# An antibody Fv against a Paenibacillus DUF2589 protein

The target is a DUF2589 domain-containing protein from Paenibacillus, possibly just one domain of it. The site is mostly helical, with a hydrophobic patch bordered by largely acidic residues.

Target sequence: MFDPTIFDNLKVVLEGCLYDQDADGEAAVTRREDLLDLAGMGRTFRMEMRLPDSPVSAVIQLSAALPDFAAELRGIRLAGMKPGAALEIAYRMPESPADARTDAASELLAKLWGDEDAELLQERTQRSSGGSETSRTFRFIVRFRQKMDESHLEELGPLAEHLIASLKAVEEVWHSPK

Starting Fv: VH: QVQLQESGPGLVKPSETLSLTCTVSGGSIISGDYYWGWIRQPPGKGLEWIGSISYRGSTYYNPSLKSRVTISVDTSKNQFSLKMNSMTAADTAVYYCARVVIGFRLGSTGLSLSELDYWGQGTLVTVSS VL: QSALTQPPSVSGAPGQRVAISCTGSSANIGAGNSVHWYQQLPRTAPKLLIYGNKNRSSGVPDRFSGSQSGTSASLVITGLQPEDEADYFCQSYDSSTKALVFGTGTKVTVL

Modelled complex:
């Protein structure tokens, strides 16, 4: 099994920081995935955080692919080649009938994460089954342009705190009647 | 919608301590996304940041004012406060409270103070005998 | 305690373009810290106009735009309107002092 040091170190620290938020009662860990893509030689770590009694959740994801692992293992020091893990945050919520809440949440996330450092995406998912009630979900995705490496380990605690705070702020905007 | 309102005396004698309170409504002061700040503006002049505080009590102060300033937070009342010692005529200004957004920046220092997205209406404080 | 430098005033006729510069240092704008802009109408509190260098706050017309390069930033108003007559302040974060820093302010006059 492939065992890249950078990814594992980032994962262990991030996981610990998020469980500390759970232990402090700030938010609960509701899902944890540690996935290996054997065909693509990729690895993905996800943790879902949710506030008590909230329909809104935040998933933070670290991912790495074969080129990142190969650069790390070979110790390649070429200009512009940097091993690391991609960072992504996704907020999932029920689709609101009011477009004003979507705009308000987008503006909030641009403030909190900075659109110069991350790409902000919106994703709408609708599911239908013959004659059955459709389900609809909405996701805001914050995709960081820069990969993480071990120089960012000390930032993972602040990152976890900011994630939970941002989840509280997104929930307030999403449930506000105006 | 978050609203901020300053309260306190409009007149302070020289050498006395200014005490102002900002009441937050329409939202909670308990938020890790924000600091709560004080800014002043002498009549006809520019804006000067005084300091900011998190709901957990972490503070940032303007270095030029730090020796005279204390900012505190009372989460049970959804309020934060400013005390400024040794007031002089040069301290006459409109005093504003504001919400300070925290930005996160990967690969730098992590968290940083950013923009002030909601402001109080301001309260004039005159330092005069 | 460094201030960001702005011209004291700029003026233009209705419909014209005006630009306001904001000059900082390597410790603030040059450290990659975003620049924000505030509009202050007479006898009112400042209002956030532009945040994160270029993003318009809610309700701000698209004739207002912001940009940043190096240690400087710029606010541009196109199609100048009489209601744009106000004071404008830039603001950033100084990483070396851990302090919010405001610009010196610019009065925009509509002729």
């Amino acid at each position: 099994m492939f065992d890249p040091t950078i990814f594992d170190n980032l994962k262990v620290v991030l996981e610990g920081c998020l469980y500390d938020q759970d232990a402090d009662g700030e938010a609960a860990v509701t899902r944890r995935e540690d996935l290996l893509d054997l065909a693509g030689m990729g690895r993905t770590f996800r943790m879902e955080m949710r506030l008590p009694d909230s329909p809104v959740s935040a998933v933070i994801q670290l991912s790495a692919a074969l080129p990142d692992f190969a650069a790390e293992l070979r110790g390649i020091r070429l200009a512009g080649m940097k091993p690391g893990a991609a960072l992504e945050i996704a907020y999932r919520m029920p689709e609101s009938p009011a477009d004003a809440r979507t705009d308000a949440a987008s503006e909030l996330l641009a403030k909190l994460w900075g659109d110069e450092d991350a790409e902000l995406l919106q994703e709408r998912t609708q599911r239908s089954s013959g004659g059955s009630e459709t389900s609809r979900t909405f996701r805001f995705i914050v995709r960081f342009r820069q990969k993480m490496d071990e120089s960012h380990l000390e930032e993972l605690g602040p990152l976890a705190e900011h994630l939970i705070a941002s989840l509280k702020a997104v929930e307030e905007v999403w449930h506000s009647p105006k | 919608q978050v609203q901020l309102q300053e309260s306190g005396p409009g007149l302070v004698k020289p050498s006395e301590t200014l005490s102002l309170t900002c009441t937050v409504s329409g939202g909670s002061i308990i938020s890790g996304d924000y600091y709560w700040g004080w800014i002043r503006q002498p009549p006809g002049k520019g804006l000067e940041w005084i300091g900011s505080i998190s709901y957990r009590g972490s503070t940032y102060y303007n270095p030029s004012l730090k020796s005279r300033v204390t900012i505190s937070v009372d989460t049970s009342k959804n309020q934060f406060s400013l005390k400024m010692n040794s007031m002089t005529a040069a301290d006459t200004a409109v005093y504003y409270c504001a919400r300070v957004v925290i930005g996160f920046r990967l690969g730098s220092t992590g968290l940083s103070l950013s923009e002030l997205d909601y402001w109080g209406q301001g309260t004039l404080v005159t330092v005069s005998s | 305690q460094s201030a960001l430098t702005q011209p004291p005033s700029v003026s233009g006729a209705p419909g014209q373009r005006v630009a306001i510069s904001c000059t900082g240092s390597s410790a603030n704008i040059g450290a990659g810290n975003s620049v924000h802009w505030y509009q202050q109408l007479p006898r009112t509190a400042p209002k956030l106009l532009i945040y994160g260098n270029k993003n318009r706050s809610s309700g701000v017309p698209d004739r207002f735009s912001g940009s940043q390069s190096g240690t400087s930033a710029s606010l541009v108003i196109t199609g100048l309107q009489p209601e744009d007559e106000a004071d404008y302040f830039c603001q950033s974060y100084d990483s070396s002092t851990k302090a919010l820093v405001f610009g010196t302010g610019t009065k925009v006059t509509v002729l």

Target L112, W113, F144, P158 and L159 form the patch, alongside H162. Around it lie K111, E155 and the acidic run of D115, E116 and D117. CDR-H3 covers the patch, while CDR-L2 meets the acidic run.

Binder residues are labelled heavy or light and numbered sequentially along each chain; unlabelled residues belong to the target. Every structure here, and every gain, loss or tie, is a computational estimate rather than a measurement.

## CDR-H3 and the edge of CDR-L2

The heavy G103→L variant is predicted to gain a great deal of affinity. The glycine only grazes L112, whereas leucine packs against W113, and neighbouring heavy F104 now reaches F144. Burying more of the hydrophobic patch probably accounts for the gain. This becomes the running best.

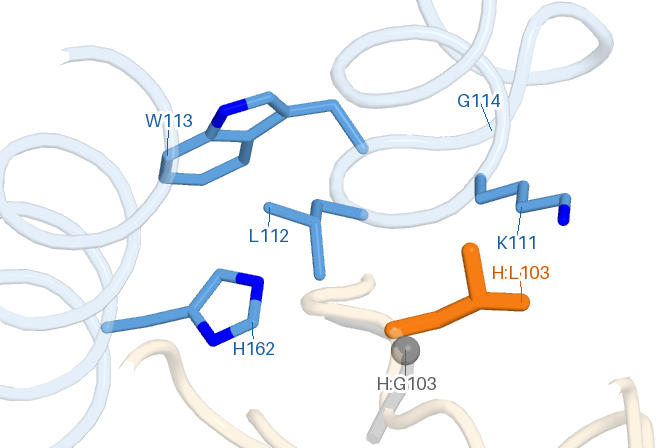
Heavy G103→L near target L112, W113 and H162, with the old side chain gray, the new one orange and target residues blue. Dashes in these pictures mark polar contacts in a single prediction; the text goes by what most predictions agree on, which may be fewer bonds.

If the binder takes on heavy T109→D and light S58→G, its engagement is expected to be greatly enhanced. Heavy 109 keeps its backbone hydrogen bond to E155, while light 58 goes from brushing E107 to bonding it through the backbone. Light Y51 also settles against E107, heavy D33 shifts from H162 toward L112 and S166, and heavy S31 loses a bond to E172. The Fv may be seated better, though neither mutation can be credited alone. Both are carried forward.

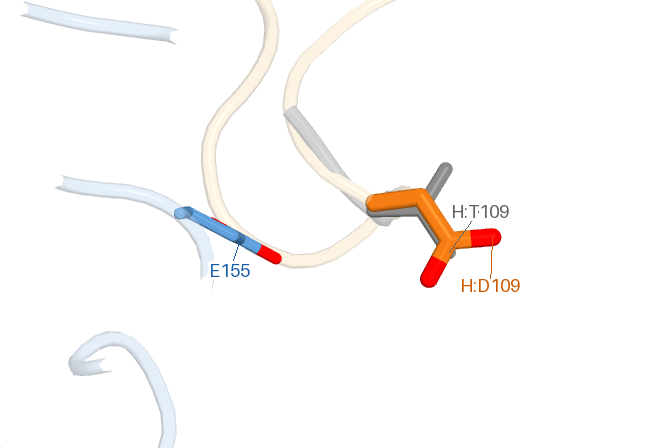
Heavy T109→D beside target E155.

Variant light S57→D gives a predicted affinity loss. The serine scarcely meets E107, and the aspartate forms a salt bridge with K111. That looks favourable, so the contacts do not explain the result. The serine stays.

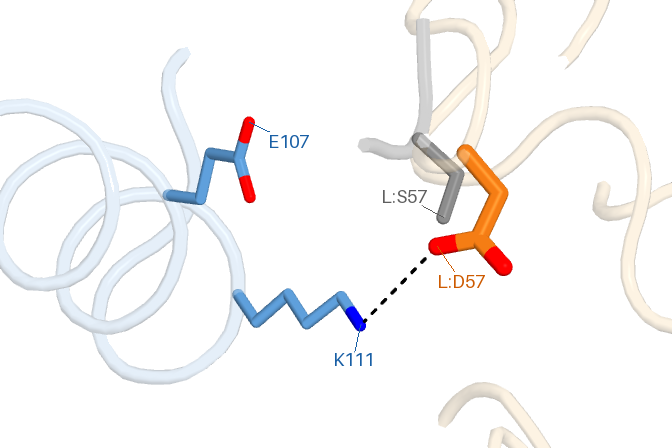
Light S57→D with target E107 and K111.

## The hydrophobic patch and its flanks

The variant with heavy F104→N and light K54→E is predicted to lose much of its affinity. In the running best, heavy F104 lies against W113, F144, E155, P158, L159 and H162 and bonds backbone to backbone with L112, while light K54 pairs with D115 and E116. The variant cannot be placed reliably and is dropped. A small polar group in the patch and an acid facing acids are both plausible causes.

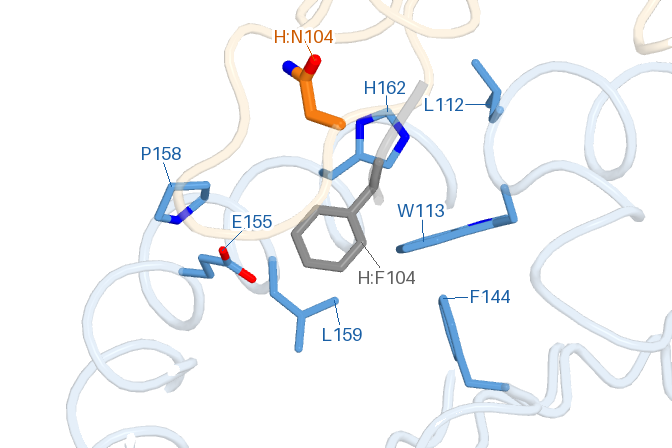
Heavy F104→N laid onto the earlier design's pose, among target W113, F144, L159 and H162.

With heavy D33→F and heavy R105→Y, modelled engagement is severely impaired. Heavy D33, in CDR-H1, rests on L112 and A165 and bonds to the S166 backbone, while heavy R105 forms a salt bridge with target D117. No trustworthy arrangement emerges for the variant. The phenyl ring may crowd the helix, and tyrosine cannot replace the positive charge. Neither is kept.

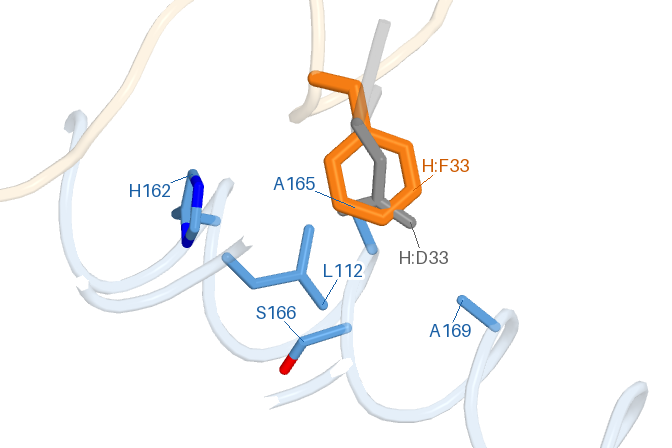
Heavy D33→F near target L112, A165, S166 and A169.

Pairing heavy G107→H with light S57→W brings a large predicted affinity loss. The histidine leans on Q146, and the backbone bonds from heavy 107–109 to E155 disappear, although heavy G110 picks up that glutamate. Heavy F104 also loses F144, and the tryptophan merely grazes K111. A rearranged CDR-H3 or poorly accommodated bulk in CDR-L2 could be responsible. The running best stands.

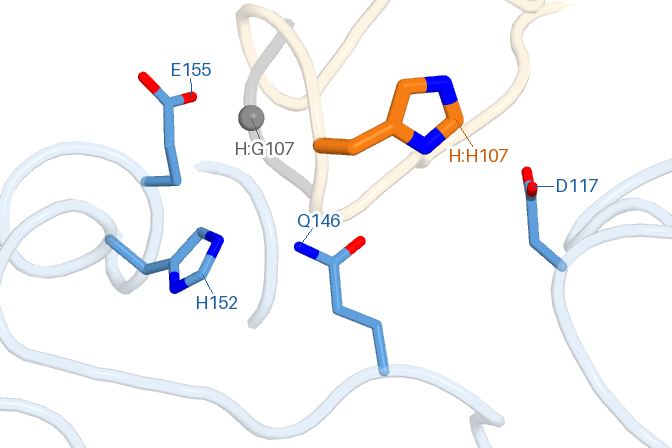
Heavy G107→H near target Q146, H152 and E155.

The variant with heavy D33→V and light N53→Q is predicted to gain affinity. Valine gives up the S166 hydrogen bond but adds A169 to its contacts with L112 and A165. Glutamine lies against E116, where asparagine made a hydrogen bond. A compact hydrophobe plausibly suits this alanine-lined helix face, but the two effects are not separated. Both mutations join the running best.

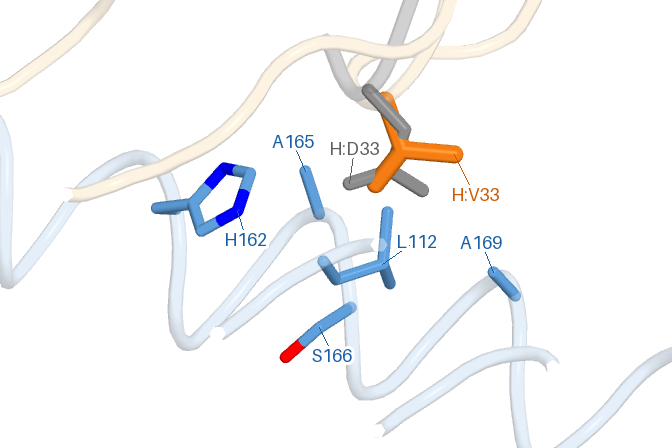
Heavy D33→V near target L112, A165 and A169.

## The CDR-H3 tip and the acidic rim

If the binder takes on heavy L103→R and light Q53→N, its engagement is expected to be preserved. Arginine still lies on W113, bonds to its backbone and adds salt bridges to target E116 and D117. Meanwhile light 53 nearly lets go of E116, and light K54 loses its bridge there. The gains and losses may cancel, and the running best is unchanged.

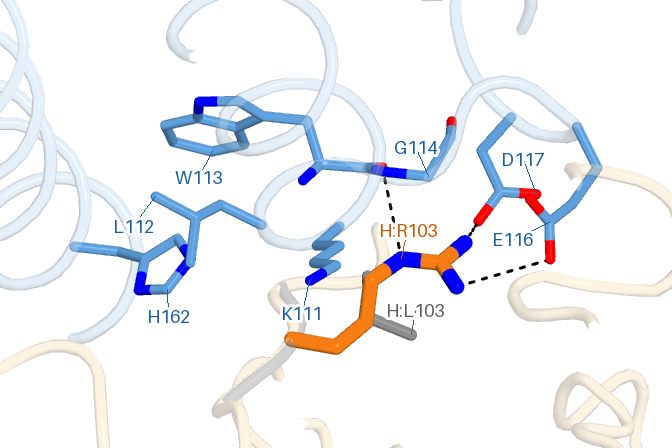
Heavy L103→R with target W113, G114, E116 and D117.

Heavy G32→D with heavy L106→H comes out at predicted parity. Where glycine skimmed A165, aspartate packs against it and pairs with K168, but sits near the like charge of E26. Histidine keeps the leucine's contacts with Q146, M148 and H152 and adds hydrogen bonds, including one to E155, which heavy S108 and heavy D109 release. The new polar contacts seem to be an even trade, and neither mutation is kept.

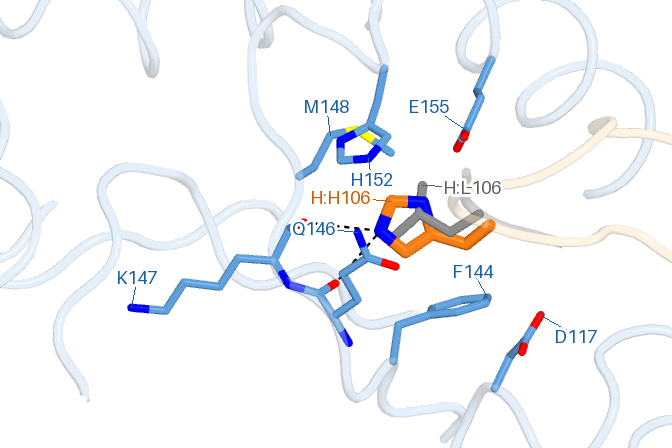
Heavy L106→H among target Q146, M148, H152 and E155.

The variant with heavy F104→L and heavy R105→N is predicted to lose affinity sharply. Leucine still touches W113, P158, L159 and H162, but loses F144, E155 and the backbone bond to L112. Asparagine forfeits the salt bridge to target D117, and heavy L106 slips off Q146 and H152. An underfilled patch and the missing charge may both contribute. The pair is discarded.

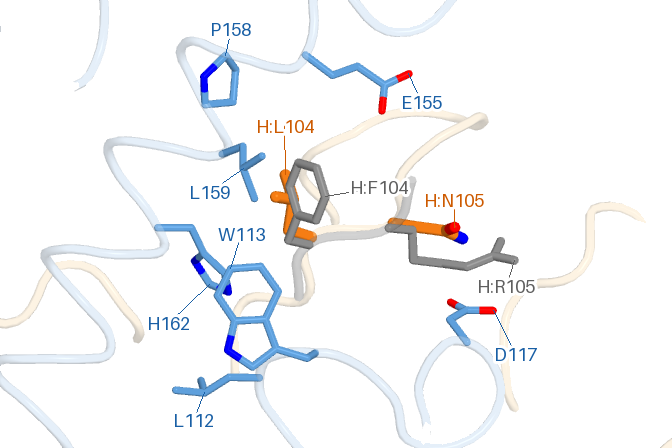
Heavy F104→L and heavy R105→N with target L112, W113, D117 and H162.

With light G52→S, modelled engagement is preserved. The glycine makes only glancing contact with D115 and E116, and serine does little more, also brushing A110. Heavy D109 loses its bond to E155 at no evident cost. The glycine stays.

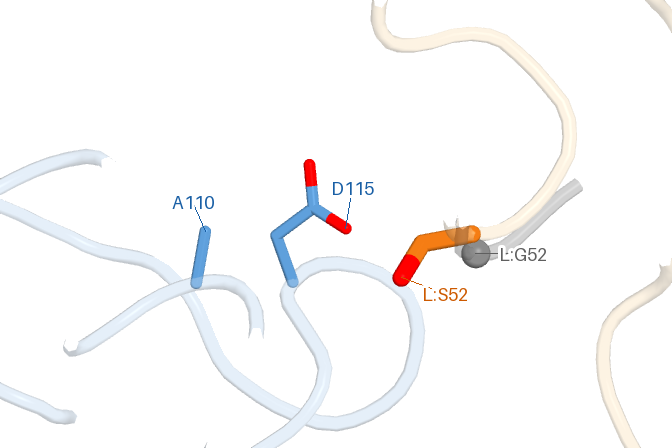
Light G52→S near target A110 and D115.

Variant heavy G107→K gives predicted parity. The lysine finds no lasting partner, and heavy G110 takes over at E155 from the backbone of heavy 107–109. The same exchange occurs with heavy G107→H and light S57→W, so it is unlikely to explain that pair's loss by itself. The lysine is not adopted.

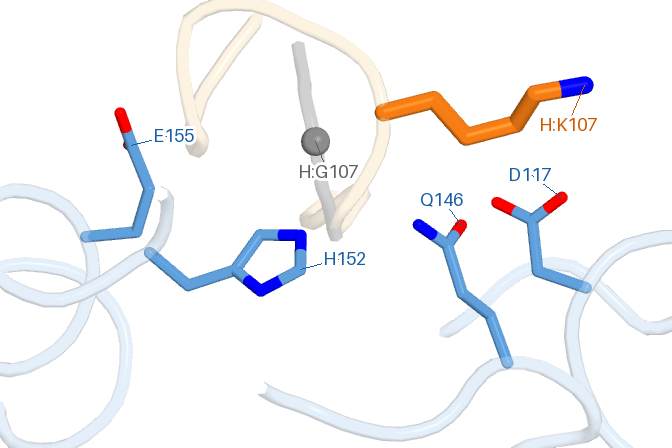
Heavy G107→K near target Q146, H152 and E155.

## The K111 helix and the centre of the site

The variant with heavy D117→Y and light G58→R is predicted to keep the affinity of the running best. Tyrosine gives up the salt bridge from the base of CDR-H3 to K111. Arginine makes one with E107, which light G58 only brushes in the running best, while light Q53 and light K54 lose their hold on E116. One charge pair may compensate for others, and neither mutation is carried forward.

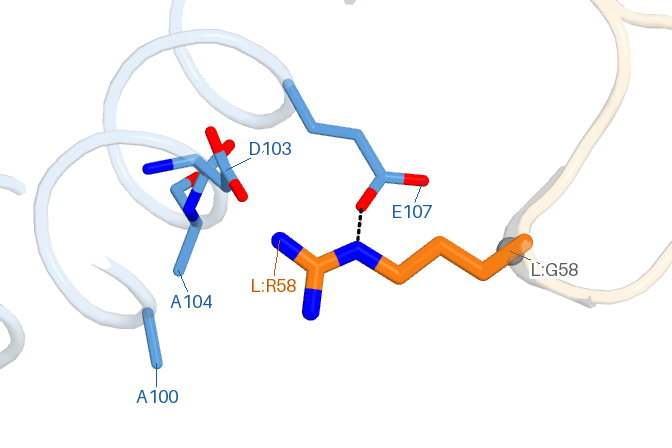
Light G58→R near target D103, A104 and E107.

If the binder takes on heavy F104→H and heavy S108→I, its engagement is expected to be impaired. Histidine retains the L112 backbone bond and much of the ring packing, but loses E155 and P158. Isoleucine drops the serine's backbone bond to E155, and the salt bridge from heavy R56 to E26 also goes. A smaller, more polar ring may be only a partial substitute for phenylalanine. The running best stands.

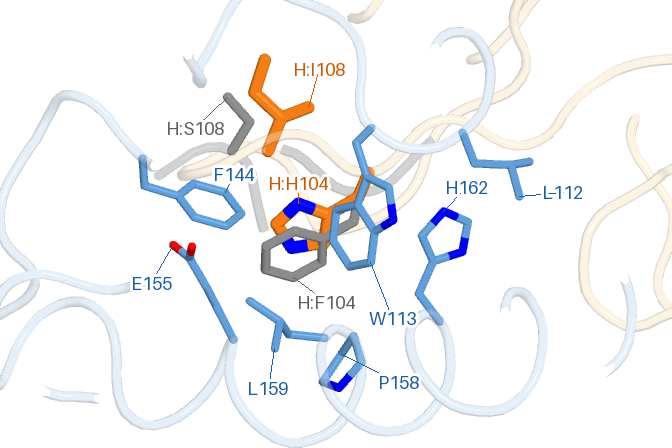
Heavy F104→H and heavy S108→I with target W113, F144, E155 and P158.

Heavy F104→H with heavy R105→L brings a large predicted affinity loss. The variant has no dependable binding geometry, so its contacts cannot be read. Since the same histidine fares less badly when heavy R105 is present, the arginine's salt bridge to target D117 probably helps hold the loop. Neither mutation is kept.

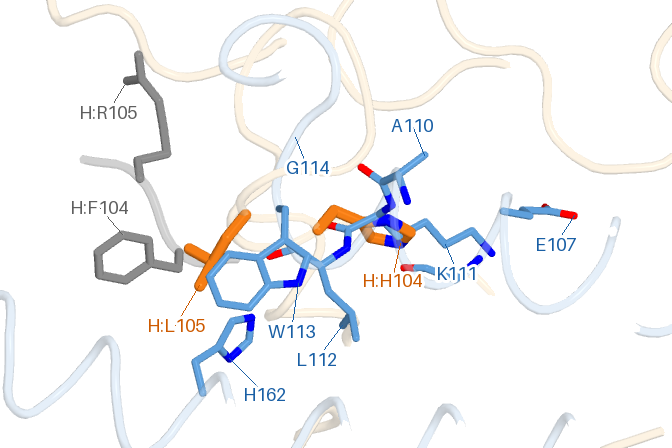
Heavy F104→H and heavy R105→L laid onto the earlier design's pose, near target K111, L112, W113 and H162.

The variant with heavy V101→L and heavy S108→Y is predicted to match the running best in affinity. Leucine rests on K111 as valine does, and tyrosine keeps the bond to E155, which needs only its backbone. Heavy D117 loses its bridge to K111 with no apparent net penalty. The pair is not adopted.

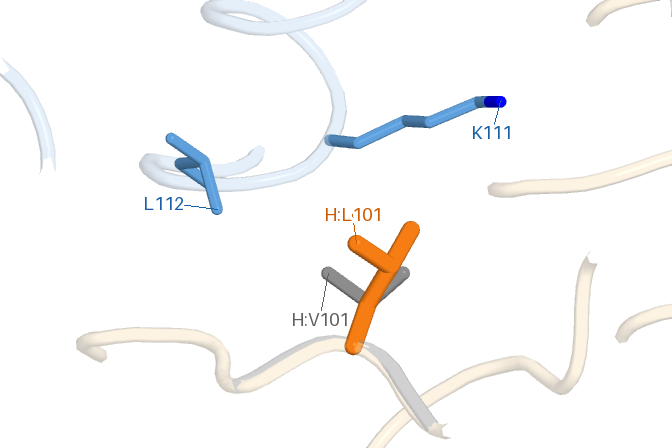
Heavy V101→L beside target K111 and L112.

With heavy F104→L and heavy L106→T, modelled engagement is severely impaired. The mutations shrink both the ring in the patch and the leucine lying on Q146, M148 and H152, and no convincing placement remains. The loop tip has probably lost too much hydrophobic surface, and the variant is dropped.

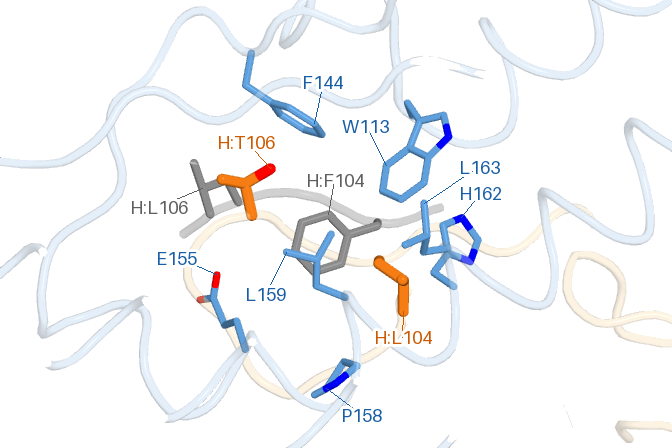
Heavy F104→L and heavy L106→T laid onto the earlier design's pose, near target W113, F144, L159 and H162.

## The whole interface

The overall best design carries heavy D33→V, heavy G103→L, heavy T109→D, light N53→Q and light S58→G. It is predicted to bind far better than the start, and its interface is modelled with confidence.

Final Fv: VH: QVQLQESGPGLVKPSETLSLTCTVSGGSIISGVYYWGWIRQPPGKGLEWIGSISYRGSTYYNPSLKSRVTISVDTSKNQFSLKMNSMTAADTAVYYCARVVILFRLGSDGLSLSELDYWGQGTLVTVSS VL: QSALTQPPSVSGAPGQRVAISCTGSSANIGAGNSVHWYQQLPRTAPKLLIYGQKNRSGGVPDRFSGSQSGTSASLVITGLQPEDEADYFCQSYDSSTKALVFGTGTKVTVL

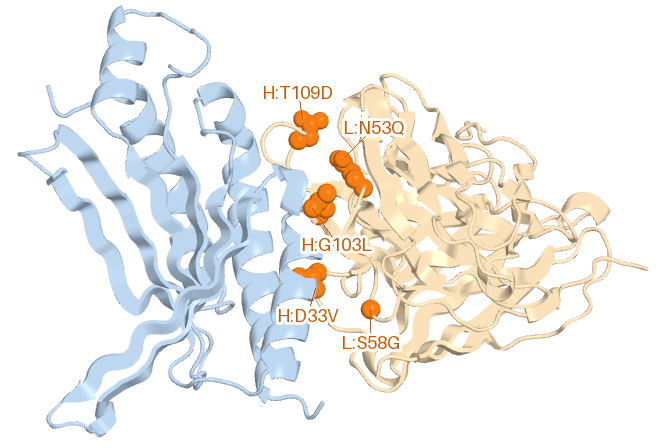
The final complex, with the target pale blue, the binder pale orange and side chains that differ from the start as orange spheres.

The predictions favor a hydrophobic CDR-H3 tip with a positive charge beside it. Phenylalanine at heavy 104 fills the patch, and arginine at heavy 105 pairs with target D117. Every variant replacing either fares worse, though always with a second mutation present. Heavy 103 wants a side chain long enough to cover W113, and leucine there is the only gain traced to a single mutation. Heavy 106 covers Q146, M148 and H152 with either leucine or histidine.

At the edges, the evidence from paired mutations favors a compact hydrophobe at heavy 33, aspartate at heavy 109, glutamine at light 53 and glycine at light 58, with light K54 left facing the acidic run. Heavy 101, 107 and 108 and light 52 each tolerate some change.

The predictions argue against smaller or more polar residues at heavy 104, removing the charge at heavy 105 and placing aspartate at light 57. Less certainly, they disfavor large aromatics at heavy 33 or light 57. Extra salt bridges around the rim do not reliably raise predicted affinity, so the packing of the central patch comes first.